User: The target is a DUF6396 domain-containing protein from Pseudomonadota: MQISDRFDEAVKAYHQGTKNGNHLSAHILSYAFKAGKERGSNDFLDVETDEERARRYGIINTYLSDYEFMSPTVPDLDDIVPLPPAPLPEWDGKIAFQRWVEGNEPPKPSDELIKKLADKAGLDVKTGLPL

The starting design is an 82-residue minibinder: MTKREAFEIIEEYLPKSEEAWEEFLEEKLEEVGAEGLLEILLYAYEYLLEEYVKTKDKKDKAKIKMETVIVFESIEEVAEEQ

Predicted complex (target, then binder):
Amino acid sequence: MQISDRFDEAVKAYHQGTKNGNHLSAHILSYAFKAGKERGSNDFLDVETDEERARRYGIINTYLSDYEFMSPTVPDLDDIVPLPPAPLPEWDGKIAFQRWVEGNEPPKPSDELIKKLADKAGLDVKTGLPL
Amino acid sequence: MTKREAFEIIEEYLPKSEEAWEEFLEEKLEEVGAEGLLEILLYAYEYLLEEYVKTKDKKDKAKIKMETVIVFESIEEVAEEQ
Repeated sequence: MQISDRFDEAVKAYHQGTKNGNHLSAHILSYAFKAGKERGSNDFLDVETDEERARRYGIINTYLSDYEFMSPTVPDLDDIVPLPPAPLPEWDGKIAFQRWVEGNEPPKPSDELIKKLADKAGLDVKTGLPL
Repeated sequence: MTKREAFEIIEEYLPKSEEAWEEFLEEKLEEVGAEGLLEILLYAYEYLLEEYVKTKDKKDKAKIKMETVIVFESIEEVAEEQ
């Protein structure tokens, strides 16, 4: 009982660590889901083998590591790889942070703000940039 | 003031904590007033947007986008307090 409770708590802690952006937590879970119930494995966390969960945590680990300098998090983790016994949803291979990186251009100041500032500071009304 | 010069004023504080950035904004507001600070932020915004458009590296582009958003939100916040 205590041993299985400790593994369950470890899995939950690594899952939360992944949400917080810790790529090592994602790495550990990826390998744990590969190892499954193989006792004696260095990766053993007493989970059922699940290659798709392992694959998803692996992709997340790689992305978090690549973008570590921006300290990204994964608030959408439970929409991607919820912990067992929840079933795995469909996934397109992207986390929310990746969609932001690949998404639209930066926002522009409103036309109202640009006009207000242009009237006070002589800024270009079309661009909001100084004349 | 050029847009590059404006960016250089704020550049040191952009990678710092939210607290350091807010402290910088408060100090600069006292130093140059709201119109002066908005001028600095708008010029720096334009510089960052130009850098964003011409930057090809995905990681560098993501960093510039984040910096541009921070400056944009600060422009709105300072303007709202008027």

Where is the site?

Expert: It centres on a proline-rich target loop, Gly103 to Pro109. Nearby target helices contribute Asp66, Tyr67, Phe69, Met70, Trp100 and Val101, and the site continues along the helix bearing Leu113 and Leu117 into the loop from Leu123 to Thr127. All structures and binding outcomes here are computed predictions, not measurements.

User: What happens with V53R, in the binder's third helix?

Expert: Val53 has no assignable contacts, because the starting design cannot be placed reliably on the target. The substitution is predicted to boost binding greatly, and this variant becomes the running best. Arg53 lies against target Glu105 and forms a salt bridge with it, a charge pairing that probably helps settle the binder in one orientation.

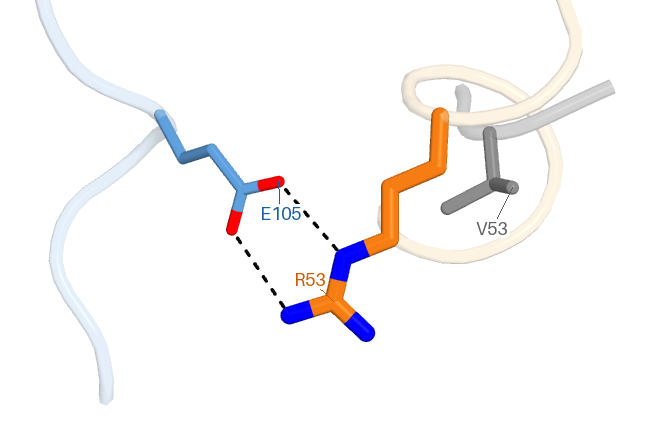
V53R beside target Glu105, with the old side chain gray, the new one orange and target residues blue. The close-ups each come from a single predicted structure, whose polar contacts are dashed; only those that persist from model to model count as bonds in the text.

User: What about L42Y, in the same helix?

Expert: Leu42 rests on target Pro109 and Leu117. The change is predicted to be neutral, so leucine stays. Tyr42 keeps target Leu117 and exchanges Pro109 for Ile114, suggesting that one hydrophobic contact compensates for another.

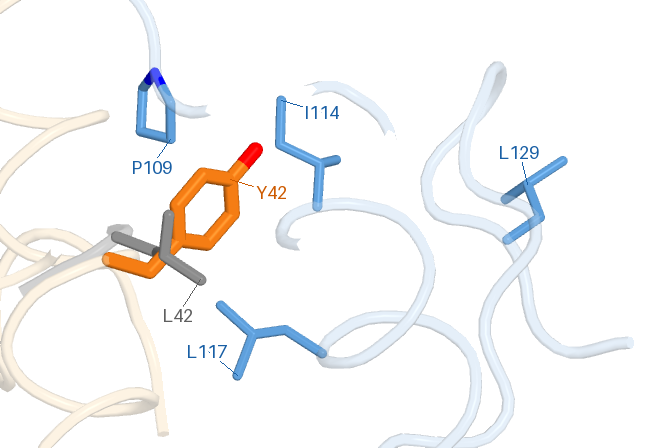
L42Y with target Pro109, Ile114, Leu117 and Leu129.

User: And L42K?

Expert: This replaces the same leucine against target Pro109 and Leu117. The modelled interaction gets weaker, and the variant is dropped. Lys42 finds no lasting partner, probably because its charged tip prefers water to this nonpolar patch.

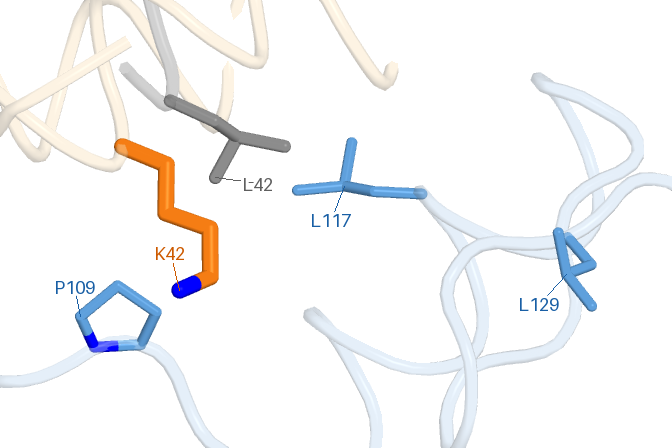
L42K with target Pro109, Leu117 and Leu129.

User: What does R53Q do?

Expert: Arg53 makes the salt bridge to target Glu105. Glutamine is predicted to diminish binding, so arginine stays. Gln53 only grazes the glutamate; being shorter and uncharged, it likely lacks both the reach and the attraction.

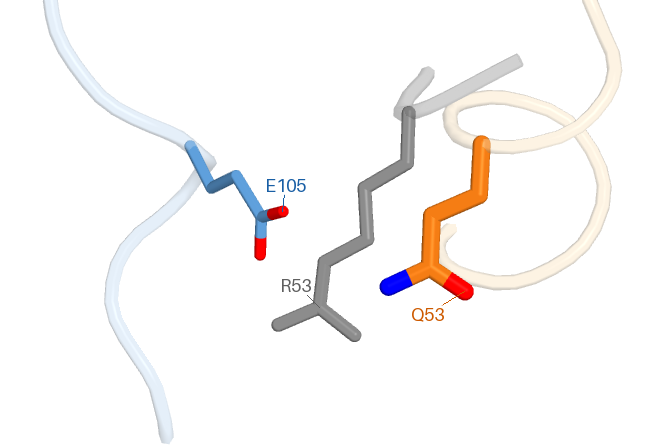
R53Q beside target Glu105.

User: How about Y45K, R53I and F72K together?

Expert: Binder Tyr45 hydrogen-bonds to the backbone of target Pro107 and lies against Pro107 and Pro109. Phe72, in the binder's fourth helix, covers target Pro107 to Pro109, while Arg53 pairs with target Glu105. The combination is predicted to be strongly deleterious and is discarded. No reliable binding arrangement remains. Aromatic faces suit proline rings, so losing them may hurt, but their share cannot be separated from that of the salt bridge.

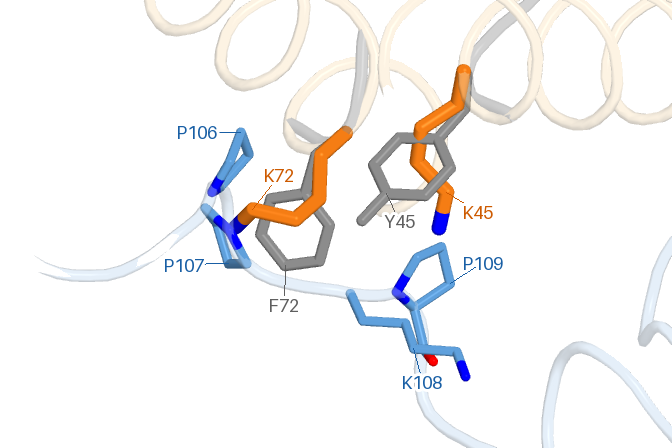
Y45K and F72K, laid onto the earlier design's pose, with target Pro106 to Pro109.

User: What comes of L49E?

Expert: Leu49, in the binder's third helix, sits against target Pro106. The modelled interaction gets far weaker, so leucine is kept. The variant has no dependable placement. A carboxylate is plausibly costly to bury against proline, and nearby target Glu105 may repel it.

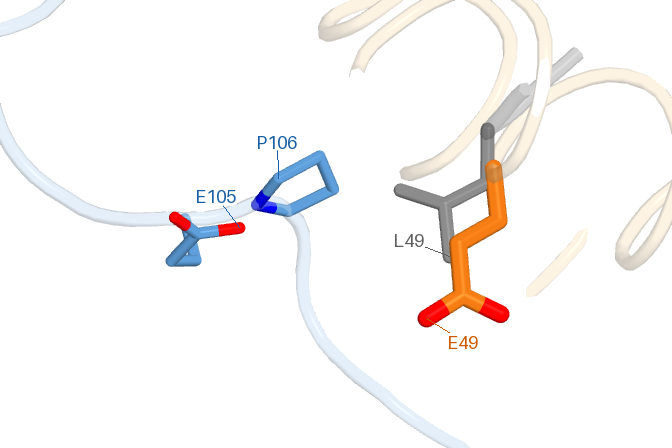
L49E with target Glu105 and Pro106.

User: And R53Y?

Expert: Again the starting point is arginine's salt bridge to target Glu105. Tyrosine is predicted to be deleterious and is not kept. Tyr53 touches and hydrogen-bonds to the glutamate, but some packing elsewhere is lost, including binder Tyr45 against target Pro107. A neutral hydrogen bond seems an incomplete replacement for the charge pair.

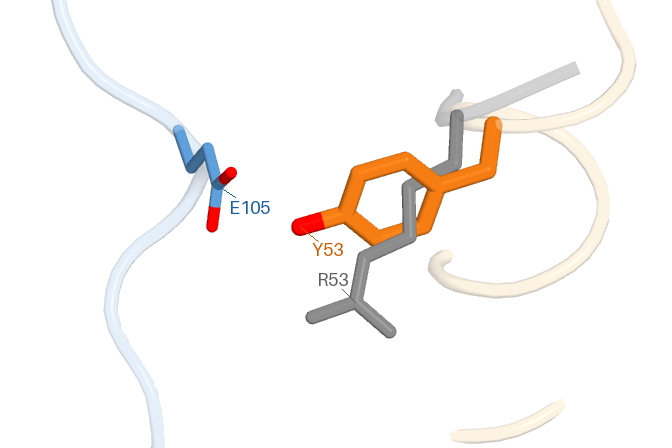
R53Y beside target Glu105.

User: What if Y43E, R53E and K65R are combined?

Expert: Binder Tyr43 only brushes target Leu129, and Arg53 pairs with target Glu105. Lys65, in the binder's fourth helix, hydrogen-bonds to the backbones of target Trp100 and Asn104 and leans on Trp100 and Pro106. The set is predicted to diminish binding sharply, leaving the running best unchanged. The binder no longer docks convincingly. Repulsion between Glu53 and target Glu105 is a plausible cause, though either other substitution could contribute.

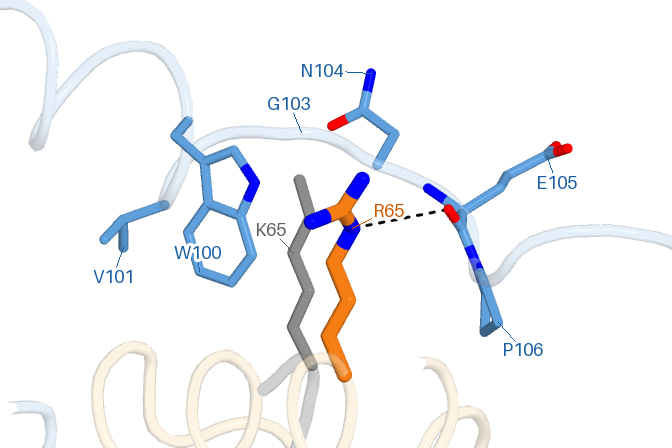
K65R with target Trp100, Val101 and Gly103 to Pro106.

User: How does Y45W fare?

Expert: Tyr45 bonds to the backbone of target Pro107 and contacts Pro107 and Pro109. The modelled interaction is about as strong as before, so tyrosine stays. Trp45 keeps the hydrogen bond and lies along target Lys108 and Pro109. Another aromatic ring with a hydrogen-bond donor apparently does the same job.

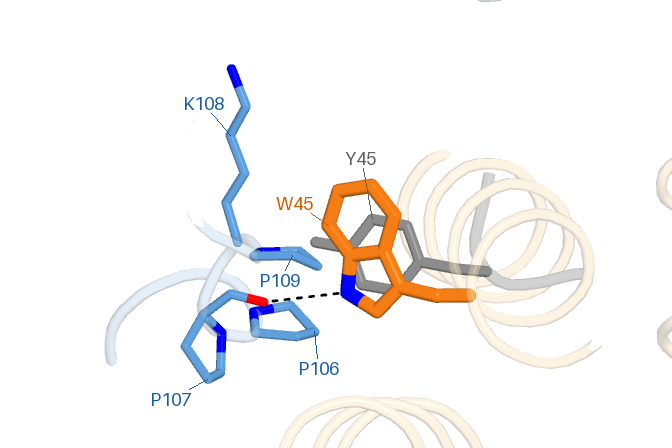
Y45W with target Pro106 to Pro109.

User: What about R53K?

Expert: Arg53 both rests against target Glu105 and pairs with its charge. Lysine is predicted to diminish binding and is set aside. Lys53 hardly reaches the glutamate, and binder Val69 loses target Pro106. Positive charge alone seems insufficient; arginine's longer reach and broad guanidinium group probably matter.

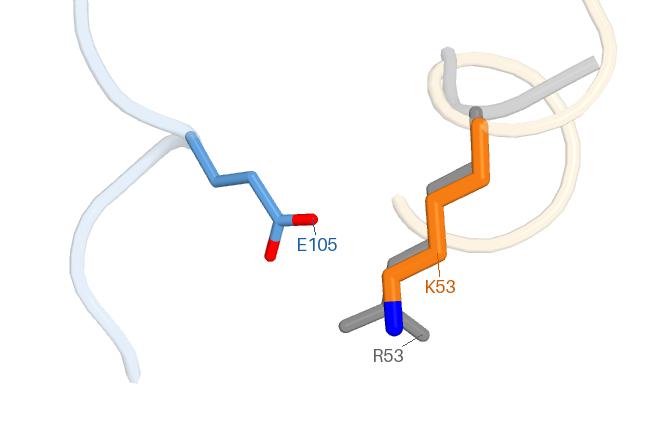
R53K beside target Glu105.

User: What does M66R do, in the fourth helix?

Expert: Binder Met66 touches target Met70. The substitution is predicted to be beneficial and joins V53R in the running best. Arg66 preserves that contact and adds a hydrogen bond to the backbone of Met70. Its long stem likely stands in for methionine while its tip supplies a donor that methionine lacks.

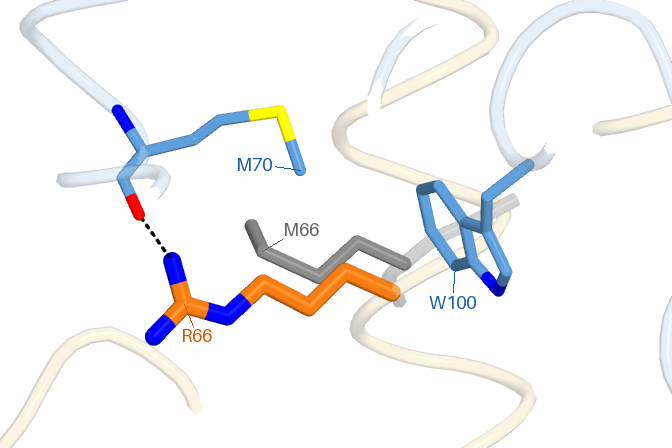
M66R with target Met70 and Trp100.

User: And L49M?

Expert: Leu49 contacts target Pro106. Methionine is predicted to be neutral, so leucine remains. Met49 touches target Glu105 as well as Pro106, while binder Arg53 loses its packing against Glu105. Set beside the glutamate result, this suggests that nonpolar character matters more here than exact shape.

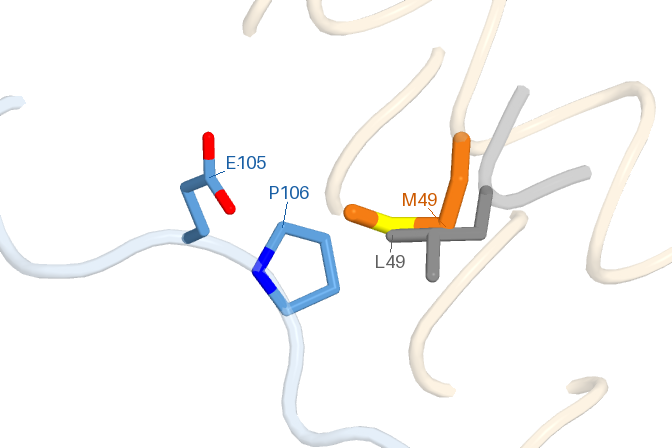
L49M with target Glu105 and Pro106.

User: What happens with K63L, V69I and I75L together?

Expert: All lie in the binder's fourth helix: Lys63 meets target Phe69, Val69 target Pro106, and Ile75 target Pro109. The modelled interaction gets stronger, and all three enter the running best. Leu63 only skims target Phe69 and Met70, Ile69 reaches target Trp100, Pro106 and Pro107, and Leu75 moves to target Leu117. Binder Glu39 and Leu42 also gain target Leu123, with Leu42 reaching Val125 too. Fuller hydrophobic packing may explain the gain, but no single substitution can be credited.

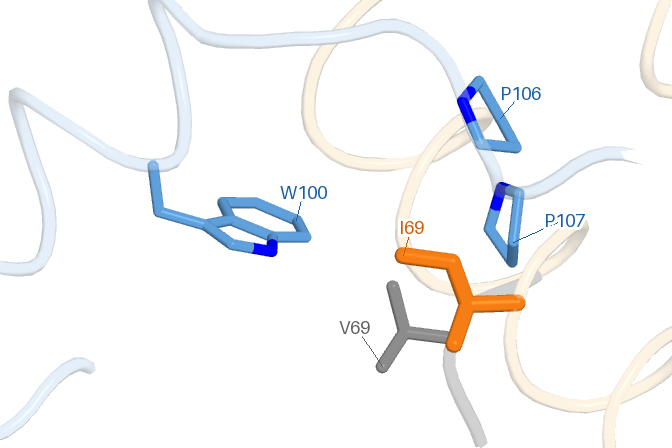
V69I with target Trp100, Pro106 and Pro107.

User: How about L42M?

Expert: Leu42 now sits among target Leu117, Leu123 and Val125. Predicted binding is essentially unchanged, and leucine stays. Met42 keeps the latter two but loses Leu117, consistent with a patch that accepts several large, mostly nonpolar side chains.

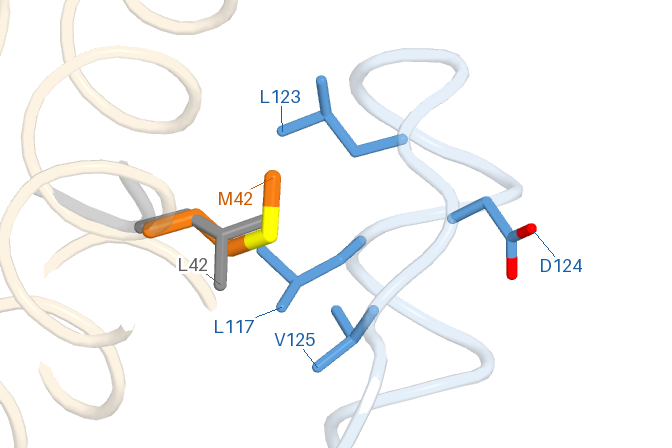
L42M with target Leu117, Leu123, Asp124 and Val125.

User: And Y45R?

Expert: In the running best, Tyr45 bonds to the backbone of target Pro107 and touches Pro109 and Thr127. Arginine is predicted to be deleterious and is not adopted. Arg45 retains the bond and contacts target Lys108 and Pro109, but leaves Thr127, and binder contacts with target Ala121, Leu123 and Val125 are lost elsewhere. Since tryptophan is tolerated, an aromatic ring probably matters alongside the bond.

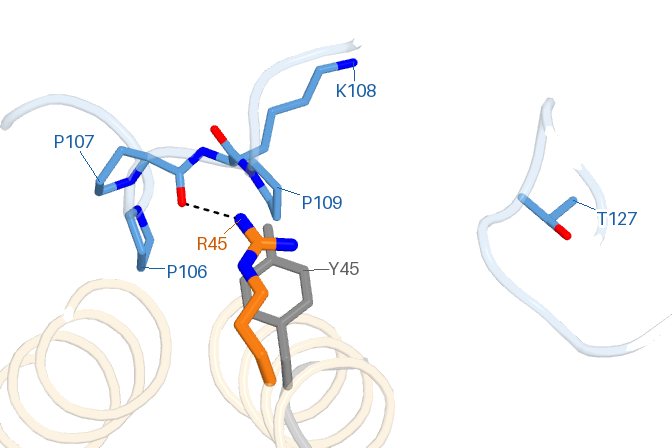
Y45R with target Pro106 to Pro109 and Thr127.

User: What comes of L42I, Y45F and K59L?

Expert: Leu42 contacts target Leu117, Leu123 and Val125, and Tyr45 bonds to target Pro107. Lys59, in the binder's fourth helix, bonds to the backbone of target Asp66 and lies across Asp66, Tyr67 and Phe69. The modelled interaction gets much weaker, so none is kept. Ile42 retains only target Leu123. Phe45 and Leu59 still touch the target, but neither side chain can donate a hydrogen bond. Those missing bonds are likely contributors, although the effects are not isolated.

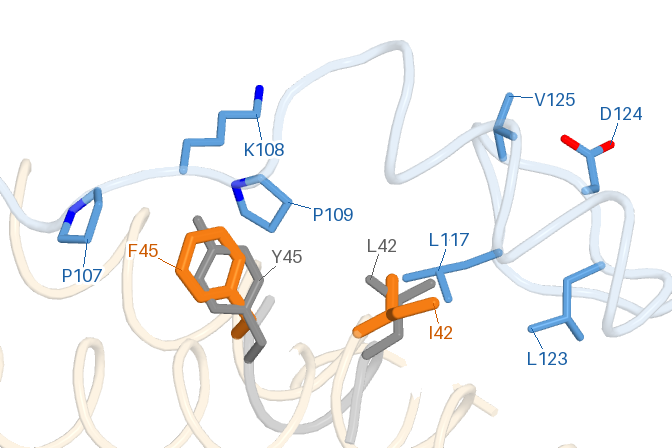
Y45F and L42I with target Pro107 to Pro109, Leu117 and Leu123 to Val125.

User: What about E39M, Y45R and K59E?

Expert: Glu39, in the binder's third helix, touches target Leu123, while Tyr45 and Lys59 bond to the target backbone at Pro107 and Asp66. Together they are predicted to diminish binding greatly, and the running best stands. The complex is too uncertain to assign contacts. Y45R is already unfavorable alone, and Glu59 may add to that by replacing a donor with negative charge near target Asp66.

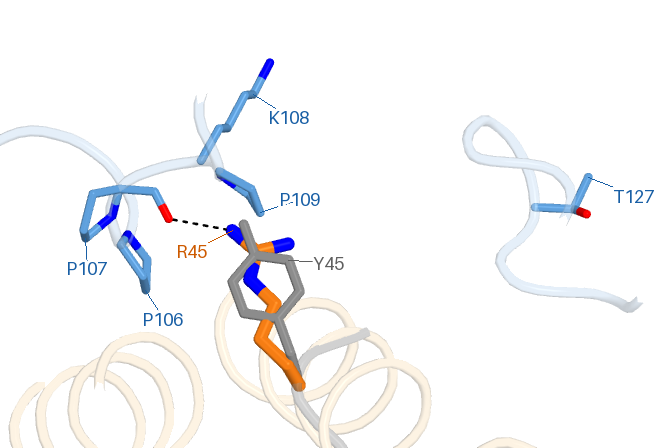
Y45R, from the combined variant, with target Pro106 to Pro109 and Thr127.

User: How does R66F fare?

Expert: Binder Arg66 bonds to the backbone of target Met70 and now rests on both Met70 and Trp100. Phenylalanine is predicted to be strongly deleterious, so arginine stays. Phe66 keeps only the packing against Met70, and distant contacts shift, with binder Leu42 losing target Leu123. The missing bond probably matters, and the rigid ring may also tilt the binder.

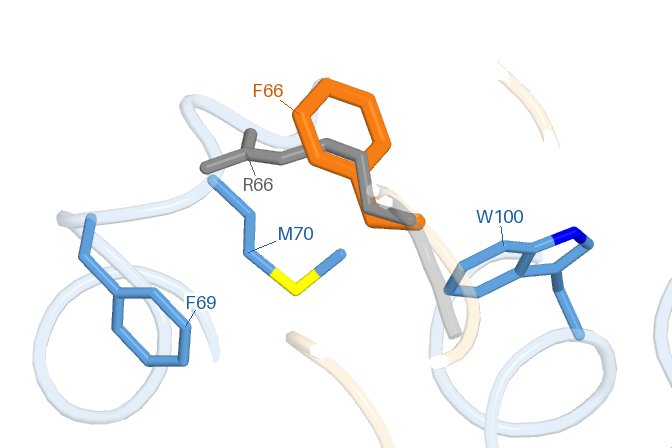
R66F with target Phe69, Met70 and Trp100.

User: And K65R by itself?

Expert: Lys65 bonds to the backbones of target Trp100 and Asn104 and lies against Trp100 and Pro106. The modelled interaction gets far weaker, and lysine is retained. Arg65 keeps those bonds but trades packing on target Trp100 for Gly103, while binder contacts with target Ala121, Leu123 and Lys126 are lost elsewhere. The bulkier tip may displace the binder, though the local contacts do not explain so large a drop.

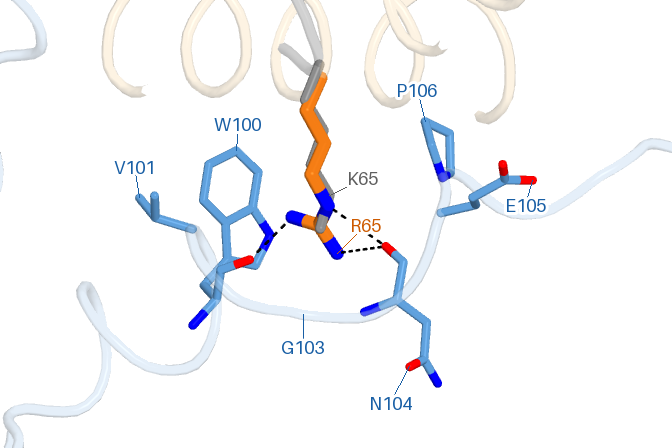
K65R alone, with target Trp100, Val101 and Gly103 to Pro106.

User: Which design is best overall?

Expert: The variant carrying V53R, K63L, M66R, V69I and I75L has a confidently modelled interface and is predicted to bind far better than the start: MTKREAFEIIEEYLPKSEEAWEEFLEEKLEEVGAEGLLEILLYAYEYLLEEYRKTKDKKDKALIKRETIIVFESLEEVAEEQ

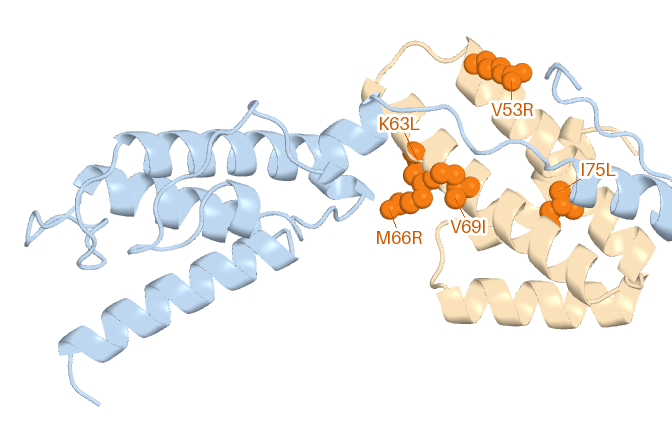
The whole final complex, with the target pale blue, the binder pale orange and side chains that differ from the start as orange spheres.

User: What does this target want from a binder?

Expert: The predictions favor two helices that cover the target's proline-rich loop with nonpolar side chains. That means an aromatic hydrogen-bond donor at binder position 45 and leucine or methionine at 49. Position 42 suits a large, mostly nonpolar residue facing the patch around target Leu117. Binder Ile69, Phe72 and Leu75 complete this surface, though their positions are varied only in combinations.

Around that surface, the predictions favor specific basic residues on the binder: Arg53 for target Glu105, Arg66 for the backbone of target Met70, and Lys65 for the backbones of target Trp100 and Asn104. Binder Lys59 probably helps at target Asp66. They argue against lysine at 42, glutamate at 49, arginine at 45 and removing donors to the target backbone. They also warn against treating lysine and arginine as interchangeable, since position 53 prefers arginine and position 65 prefers lysine.